# Changing a nanobody against an archaeal multi-ubiquitin domain protein

A glutamine on a strand, with valine and isoleucine side chains nearby, marks this site on a multi-ubiquitin domain-containing protein from an uncultured archaeon. All structures and effects described here come from computation, not experiment.

Target: MENQNKDKDIKYTVNDKEQETDQKVMTPRAILEKAGIDPTLNYLVQIEGKKQISYKDSPDQNIEMHNNMKFISISTGPTPVS

Starting nanobody: QVQLVESGGGLVQAGDSLRVSCAGSGFLVRYMTRGWFRQAPGKEREFVASITRGGSALYADSVRGRFTISRDNAESMMYLQMNSLKPEDTAVYYCAAFFSLDDPSDDPEEYEYWGQGTQVTVSS

This is the structural model for those sequences.
């Protein structure tokens, strides 16, 4: 018996927690939302070895998804009062 | 949550060397710029050194050539090797951290997380 549909999912991490998607293209906003992270209070950064790629100013940029991509979320500033 | 704890301070004589350490906890600390600041009695906190995740380091002029900052990201550790110590280096040494892409900073207002400090005393 094969689990062929599971083998097609793209596996990546957000804040060291495993994520899966069947979408070949995602935006930083969508990556955050799927991880349960509020994109109005956080921005996405992609980690590639020594490089860090910030999506702070481009939350709707298309990212071509691949296995083993690594992302972190960074707060955009102080928690709003009220 | 990021927490920082300094260690390794003590009393030494002028000309001696001393290494202070900063242990970091929380997953984010290994992606942060980390720095050392110091404060002597009656003086404002001053920048000593900082190092980015990528290894870019910045030093205050007063310590350049004598102090070396380094980090071990696998253990979330940061170190300050202090050589040729002077009485003027006497201070409480604080480690600090904040997220940046690859920008070391000498501005304490940029640093979001701070340790409680370790005393370094250099007698003449």
């Amino acid at each position: 018996m094969e689990n062929q549909n599971k083998d097609k999912d793209i596996k990546y991490t957000v804040n060291d927690k495993e994520q899966e998607t069947d979408q070949k293209v995602m935006t930083p906003r969508a990556i955050l939302e799927k991880a349960g992270i509020d994109p109005t209070l956080n921005y996405l950064v992609q980690i590639e070895g020594k490089k860090q790629i910030s999506y702070k100013d481009s939350p709707d940029q298309n990212i071509e998804m691949h296995n083993n991509m690594k992302f972190i979320s960074i707060s955009t500033g102080p928690t709003p009062v009220s | 949550q990021v927490q920082l704890v300094e260690s390794g301070g003590g009393l030494v004589q002028a000309g001696d060397s001393l290494r202070v350490s900063c242990a970091g906890s929380g997953f984010l600390v290994r992606y942060m710029t980390r720095g050392w600041f110091r404060q002597a009695p009656g003086k404002e906190r001053e920048f000593v050194a900082s190092i980015t995740r990528g290894g870019s380091a910045l030093y205050a002029d007063s310590v350049r050539g004598r102090f070396t900052i380094s980090r071990d990201n696998a253990e979330s550790m940061m170190y300050l090797q202090m050589n040729s110590l002077k009485p003027e280096d006497t201070a409480v040494y604080y480690c600090a951290a904040f997220f940046s892409l690859d920008d070391p900073s000498d501005d304490p207002e940029e640093y979001e997380y701070w340790g409680q400090g370790t005393q370094v005393t250099v007698s003449s």

Numbering is sequential along each chain, with no antibody scheme. Changes are always in the binder: positions 27–31 lie in CDR1, 53 and 56 in CDR2, and 99–109 in CDR3. Each step modifies the incumbent, the best design so far, and is compared with it.

## Step 1: p.Arg30Lys and p.Phe99Tyr

Problem: Arg30 forms a salt bridge with target Asp16, near the like charge of Lys70. Phe99 packs against target Val45, Gln52 and Ile74. What do lysine and tyrosine do here?

Solution: The pair is expected to reduce affinity sharply, and the starting design stays. No reliable binding mode emerges. Lysine may bridge to Asp16 less well, but neither change is tested alone.

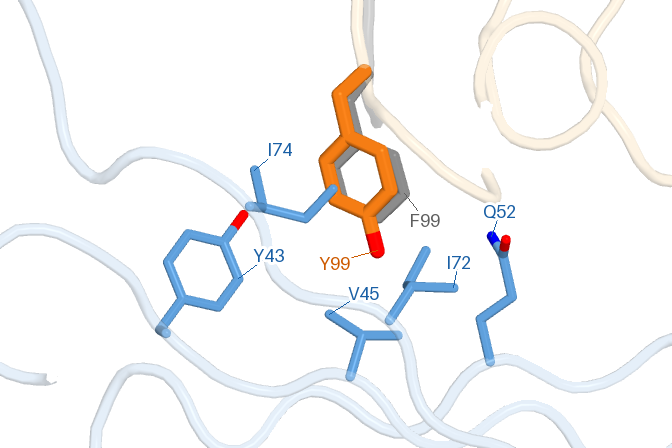
p.Phe99Tyr overlaid on the earlier pose near target Val45, Gln52 and Ile74, with the old side chain gray, the new orange and target residues blue. Dashes in these pictures mark polar contacts in a single prediction; some don't hold up in repeat predictions, and the text doesn't count them.

## Step 2: p.Phe99Ile and p.Leu101Lys

Problem: Phe99 covers target Val45, Gln52 and Ile74, while Leu101 rests on Gln52 and Ser54. How do isoleucine and lysine compare?

Solution: This is a much poorer predicted binder, with an uncertain placement, and is dropped. Losing the broad ring at 99 or adding charge at 101 could be responsible.

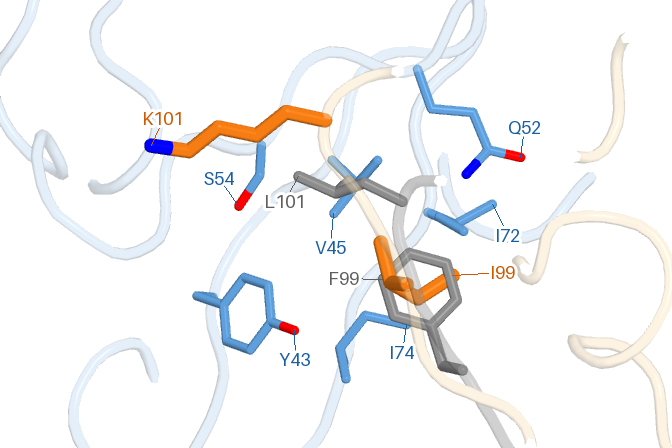
p.Phe99Ile and p.Leu101Lys near target Val45, Gln52, Ser54 and Ile74.

## Step 3: p.Leu28Trp and p.Phe99Tyr

Problem: Leu28 and Phe99 both touch target Ile74. What follows when both grow?

Solution: The combination is predicted to be very harmful and is discarded. Without a trustworthy pose, no contacts explain why, and the result judges only this pair in this background.

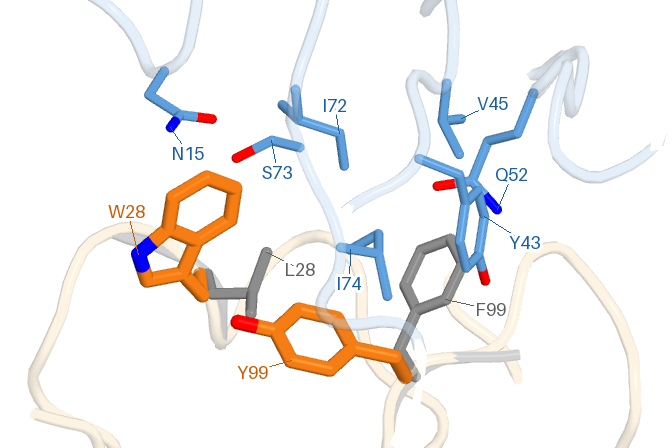
p.Leu28Trp and p.Phe99Tyr overlaid on the earlier pose near target Gln52, Ser73 and Ile74.

## Step 4: p.Phe27Tyr and p.Leu28Phe

Problem: Phe27 lies against target Asn15 and Ile72, and Leu28 against Ile74. What happens with tyrosine and phenylalanine?

Solution: Predicted affinity falls steeply, so the incumbent stands. The complex is not modelled convincingly. An added hydroxyl at 27 may suit the nonpolar Ile72 poorly, though position 28 could also contribute.

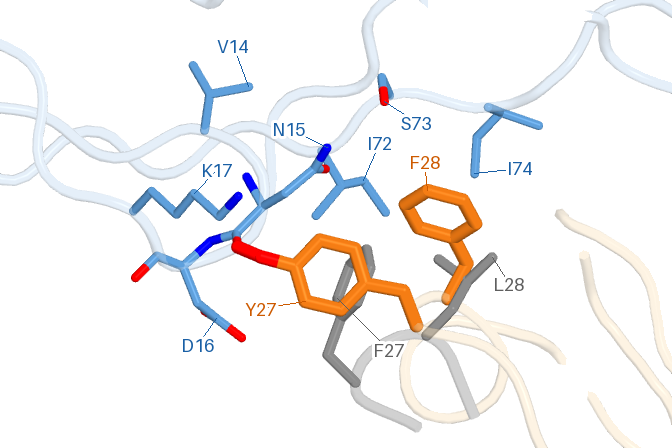
p.Phe27Tyr and p.Leu28Phe near target Asn15, Ile72 and Ile74.

## Step 5: p.Phe27Arg and p.Phe99Tyr

Problem: Phe27 contacts target Asn15 and Ile72, and Phe99 contacts Val45, Gln52 and Ile74. How does an arginine and tyrosine pairing fare?

Solution: A far poorer predicted binder results and is set aside. Its position on the target is unresolved. Arginine plausibly makes a poor substitute for a nonpolar ring against Ile72.

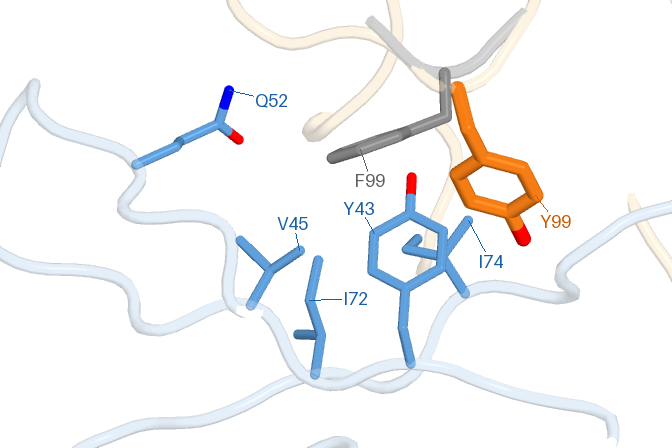
p.Phe99Tyr overlaid on the earlier pose near target Val45, Gln52 and Ile74.

## Step 6: p.Arg30Ala and p.Tyr31Pro

Problem: Arg30 pairs with target Asp16. Tyr31 packs on target Ile47, Lys70 and Ile72 and hydrogen-bonds to Lys70. What do alanine and proline bring?

Solution: They are expected to reduce affinity greatly and are not kept. No dependable pose appears. Alanine cannot form the salt bridge, and proline lacks the aromatic ring and may distort the loop.

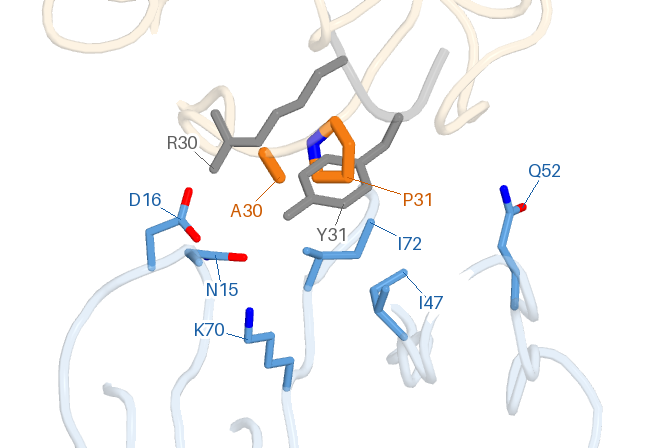
p.Arg30Ala and p.Tyr31Pro near target Asp16, Ile47, Lys70 and Ile72.

## Step 7: p.Arg30Thr and p.Phe99Val

Problem: Arg30 reaches target Asp16, and Phe99 spans Val45, Gln52 and Ile74. What is the effect of two short, branched side chains?

Solution: The changes are predicted to be strongly harmful, leaving the starting design in place. The binding mode is uncertain, perhaps because charge pairing and aromatic packing disappear together.

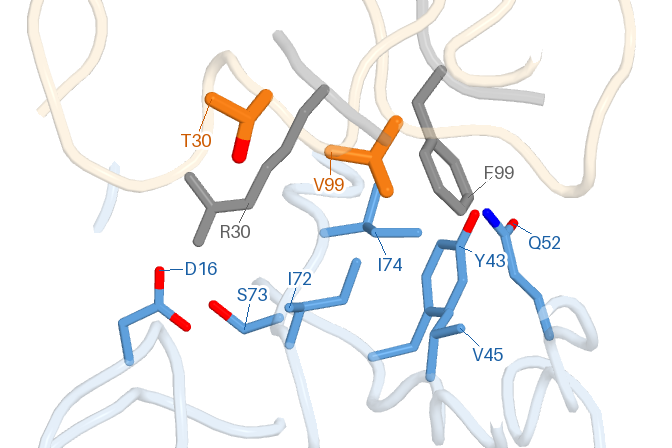
p.Arg30Thr and p.Phe99Val near target Asp16, Val45, Gln52 and Ile74.

## Step 8: p.Leu28Trp and p.Arg53Tyr

Problem: Leu28 touches target Ile74, while Arg53 hydrogen-bonds to the backbone of target Gly49 and Lys50. What do tryptophan and tyrosine do?

Solution: This pair is expected to enhance affinity and becomes the incumbent. Trp28 hydrogen-bonds to the backbone of target Ser73. Tyr53 keeps a bond to the Gly49 backbone and packs on Ile47, Lys50 and Gln52. Binder Phe27 also gains contact with Asp16, and Tyr31 a backbone hydrogen bond to Gln52. Wider packing and less positive charge beside Lys50 may help, but the two changes share the credit.

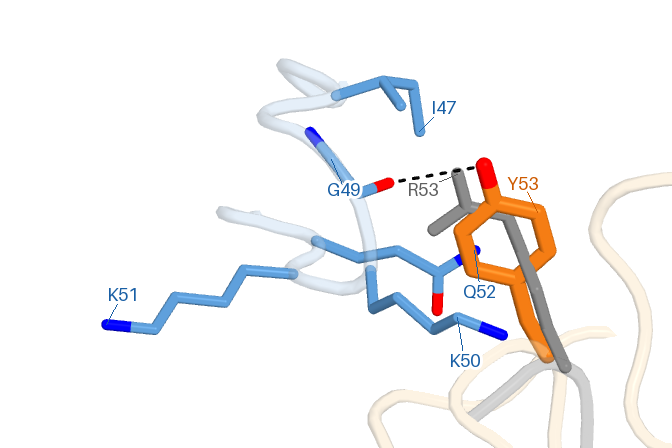
p.Arg53Tyr near target Ile47, Gly49, Lys50 and Gln52.

## Step 9: p.Ser56Asp and p.Phe99Tyr

Problem: Ser56 has no consistent target contact, and Phe99 now rests on target Val45 and Ile74. How do aspartate and tyrosine perform?

Solution: The variant is a better predicted binder, and both changes carry forward. Tyr99 packs on Gln52 and Ile74 and hydrogen-bonds to Gln52, while Asp56 makes no lasting contact. The new bond is a plausible cause, although Asp56 may act indirectly. Tyrosine at 99 also appears in steps 1, 3 and 5, so its effect seems to depend on the accompanying residues.

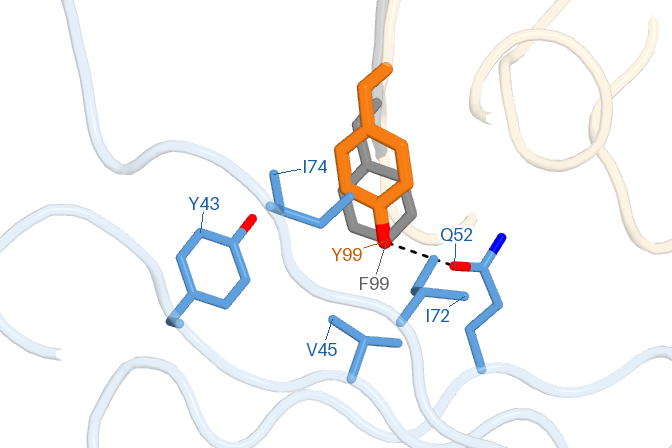
p.Phe99Tyr near target Val45, Gln52 and Ile74.

## Step 10: p.Tyr31Met and p.Leu101Tyr

Problem: Tyr31 packs on target Ile47 and Ile72 and hydrogen-bonds to Lys70 and, through backbone, to Gln52. Leu101 touches Gln52 and Ser54. What do methionine and tyrosine offer?

Solution: Expected affinity drops heavily, and the step 9 design remains. No credible pose is found. Methionine lacks the ring and hydroxyl of Tyr31, and a ring at 101 may be too bulky.

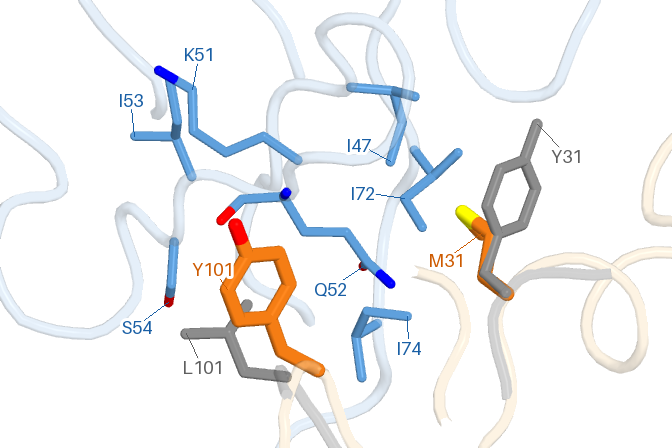
p.Tyr31Met and p.Leu101Tyr overlaid on the earlier pose near target Ile47, Gln52, Ser54 and Ile72.

## Step 11: p.Tyr53Trp and p.Tyr99Trp

Problem: Tyr53 packs on target Ile47, Lys50 and Gln52 and bonds to the Gly49 backbone. Tyr99 touches Ile74 and bonds to Gln52. What if both become tryptophan?

Solution: The double change is predicted to be very harmful and is rejected. Placement becomes unreliable, possibly because the larger rings crowd Gln52 and cannot reproduce the tyrosines' hydrogen bonds.

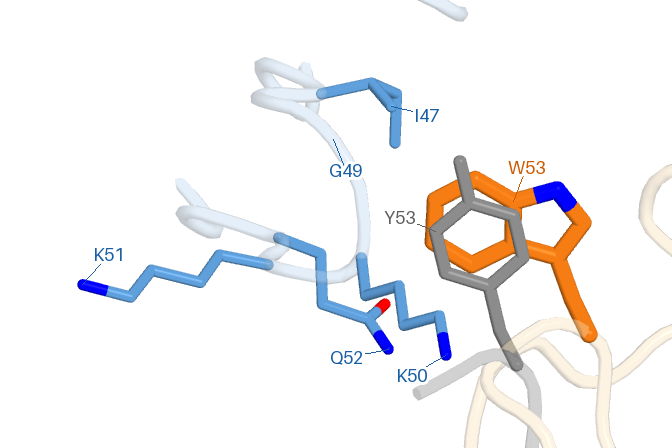
p.Tyr53Trp near target Ile47, Gly49, Lys50 and Gln52.

## Step 12: p.Trp28Asn and p.Tyr99Phe

Problem: Trp28 hydrogen-bonds to the backbone of target Ser73, and Tyr99 to Gln52. How do asparagine and a return to phenylalanine compare?

Solution: The incumbent holds against a much poorer predicted binder with no settled pose. Phenylalanine at 99 is compatible with earlier incumbents, so suspicion leans toward lost bulk at 28, though the missing hydroxyl may contribute.

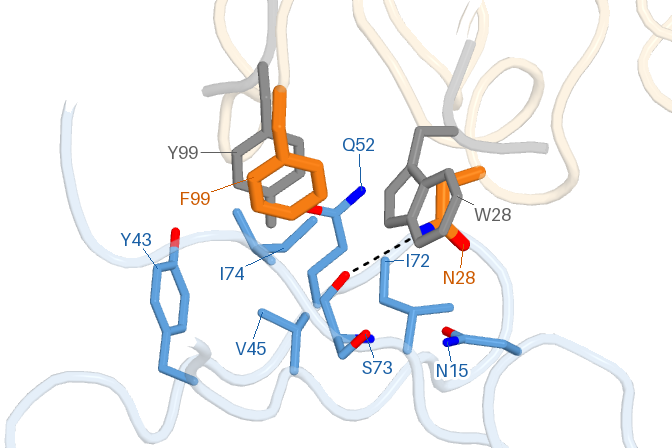
p.Trp28Asn and p.Tyr99Phe near target Gln52, Ser73 and Ile74.

## Step 13: p.Leu101Thr and p.Glu109Ser

Problem: Leu101 lies on target Gln52 and Ser54, whereas Glu109 makes no stable target contact. What do threonine and serine do?

Solution: Together they are predicted to be helpful, giving a new incumbent. Thr101 touches only Gln52, and Ser109 has no regular partner. A small polar residue may suit the surface near 101, but the contacts do not explain the gain.

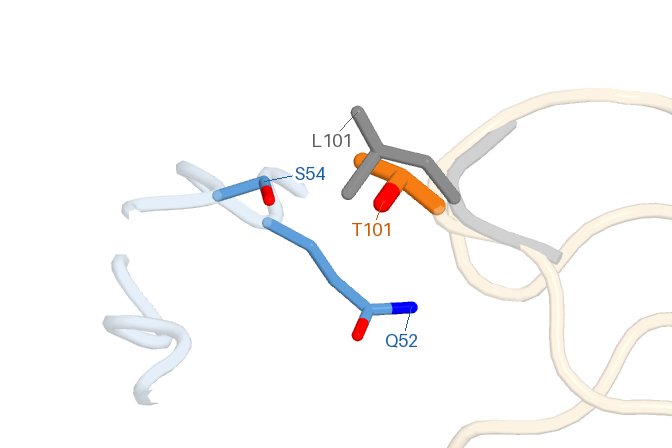
p.Leu101Thr near target Gln52 and Ser54.

## Step 14: p.Tyr53Arg and p.Ser100Phe

Problem: Tyr53 engages target Ile47, Gly49, Lys50 and Gln52, while Ser100 only grazes Gln52. What follows from restoring arginine and adding phenylalanine?

Solution: The pair is expected to reduce affinity severely and is dropped. No clear pose emerges. Since the starting design accommodates Arg53, crowding by Phe100 may be compounding the loss of tyrosine packing.

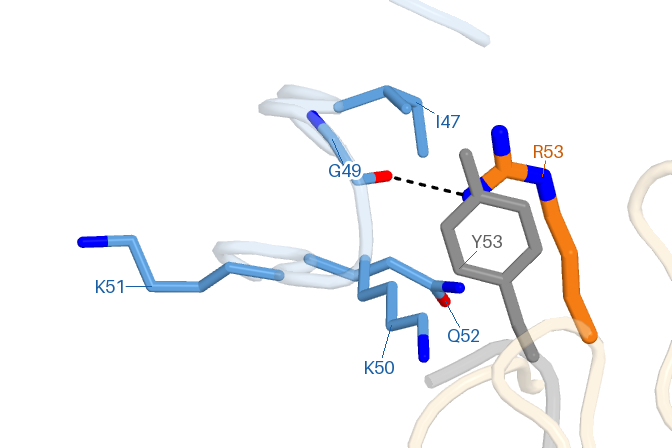
p.Tyr53Arg near target Ile47, Gly49, Lys50 and Gln52.

## Step 15: p.Tyr53Gly and p.Ser100Thr

Problem: Tyr53 sits against target Ile47, Lys50 and Gln52 and bonds to Gly49, while Ser100 brushes Gln52. How do glycine and threonine fare?

Solution: This variant is a far poorer predicted binder and is not retained. Gly53 makes only marginal contact with Gln52, and Thr100 has no persistent contact. Losing the tyrosine's packing and hydrogen bond is the likeliest reason.

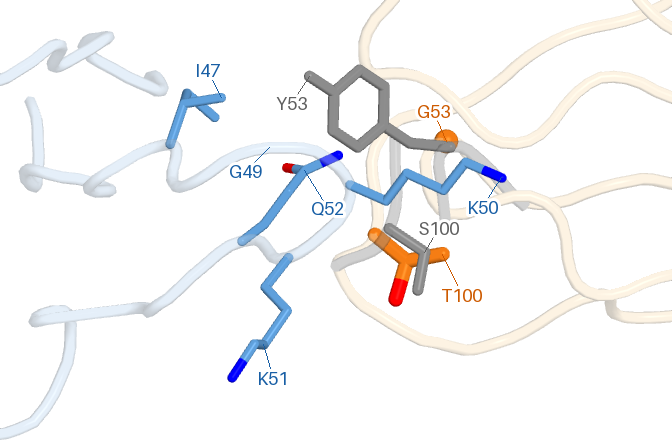
p.Tyr53Gly and p.Ser100Thr near target Ile47, Gly49, Lys50 and Gln52.

## Step 16: p.Phe27Leu and p.Arg30Leu

Problem: Phe27 packs on target Asn15, Asp16 and Ile72, and Arg30 pairs with Asp16. What happens with leucine at both?

Solution: The predicted harm is large, so the incumbent stays. The complex cannot be placed reliably. Leucine presumably replaces neither the flat ring at 27 nor the charge at 30.

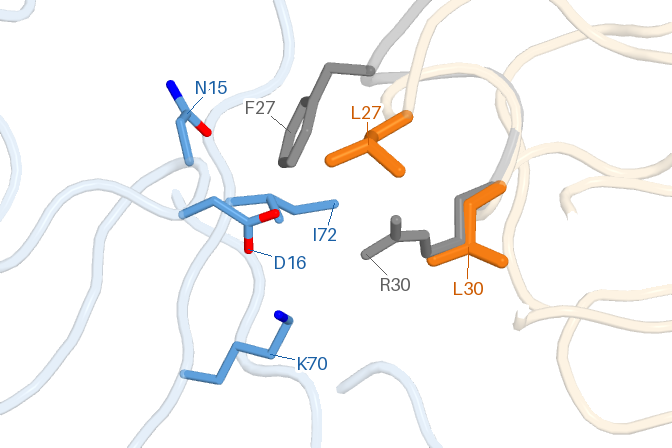
p.Phe27Leu and p.Arg30Leu overlaid on the earlier pose near target Asn15, Asp16, Lys70 and Ile72.

## Step 17: p.Arg30Asn and p.Tyr99Met

Problem: Arg30 forms its salt bridge with target Asp16, and Tyr99 packs on Gln52 and Ile74, bonding to Gln52. What do asparagine and methionine do?

Solution: They are expected to reduce affinity substantially and are discarded. Asn30 has no stable contact, and Met99 touches only Ile74. The binder shifts, and its Tyr31 backbone bond and Tyr53 packing with Gln52 disappear, suggesting that these contacts support one another.

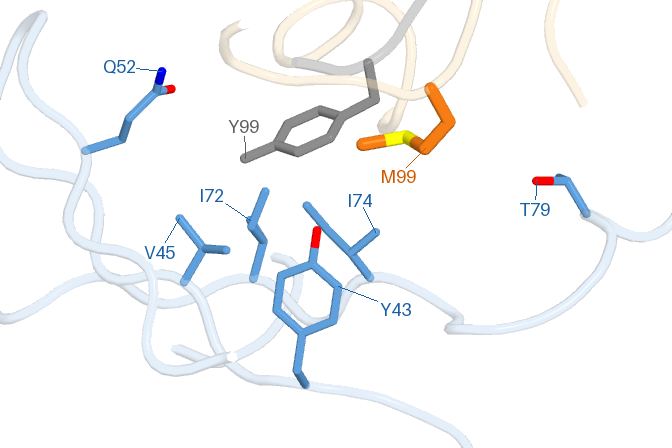
p.Tyr99Met near target Val45, Gln52 and Ile74.

## The resulting design

The best design comes from step 13 and carries p.Leu28Trp, p.Arg53Tyr, p.Ser56Asp, p.Phe99Tyr, p.Leu101Thr and p.Glu109Ser. It is a far better predicted binder than the start, with moderate confidence in its modelled interface.

Final nanobody: QVQLVESGGGLVQAGDSLRVSCAGSGFWVRYMTRGWFRQAPGKEREFVASITYGGDALYADSVRGRFTISRDNAESMMYLQMNSLKPEDTAVYYCAAFYSTDDPSDDPSEYEYWGQGTQVTVSS

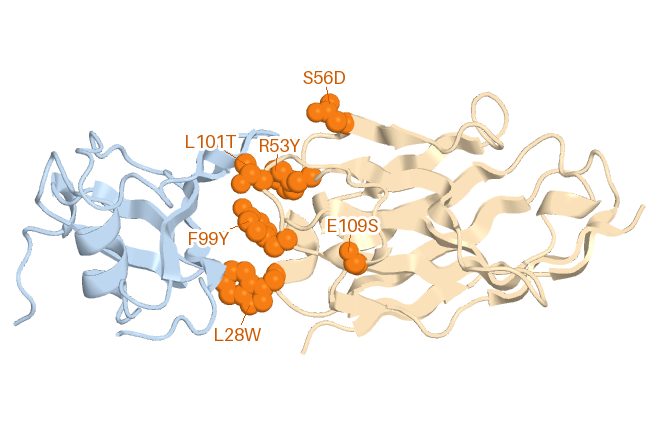
The whole final complex, with the target pale blue, the binder pale orange and side chains that differ from the start as orange spheres.

## What this target wants

The predictions favor surrounding target Gln52 with three binder tyrosines. Tyr31 makes a backbone hydrogen bond to it and covers Ile47 and Ile72. Tyr53 packs against it, Ile47 and Lys50 while bonding to the Gly49 backbone. Tyr99 hydrogen-bonds to it and rests on Ile74. A small threonine at binder position 101 also touches it.

In CDR1, the models favor Phe27 against target Asn15, Asp16 and Ile72, and the bulky Trp28, which in the final model packs on Asn15 and Ser73. They also favor Arg30 paired with Asp16, despite the nearby Lys70: every variant replacing it fares much worse, even with lysine.

The predictions disfavor removing the rings at 27, 31, 53 or 99, enlarging both 53 and 99 to tryptophan, and placing bulky residues at 100 or aromatic or charged ones at 101. Because every step makes two changes, these preferences are inferred from combinations.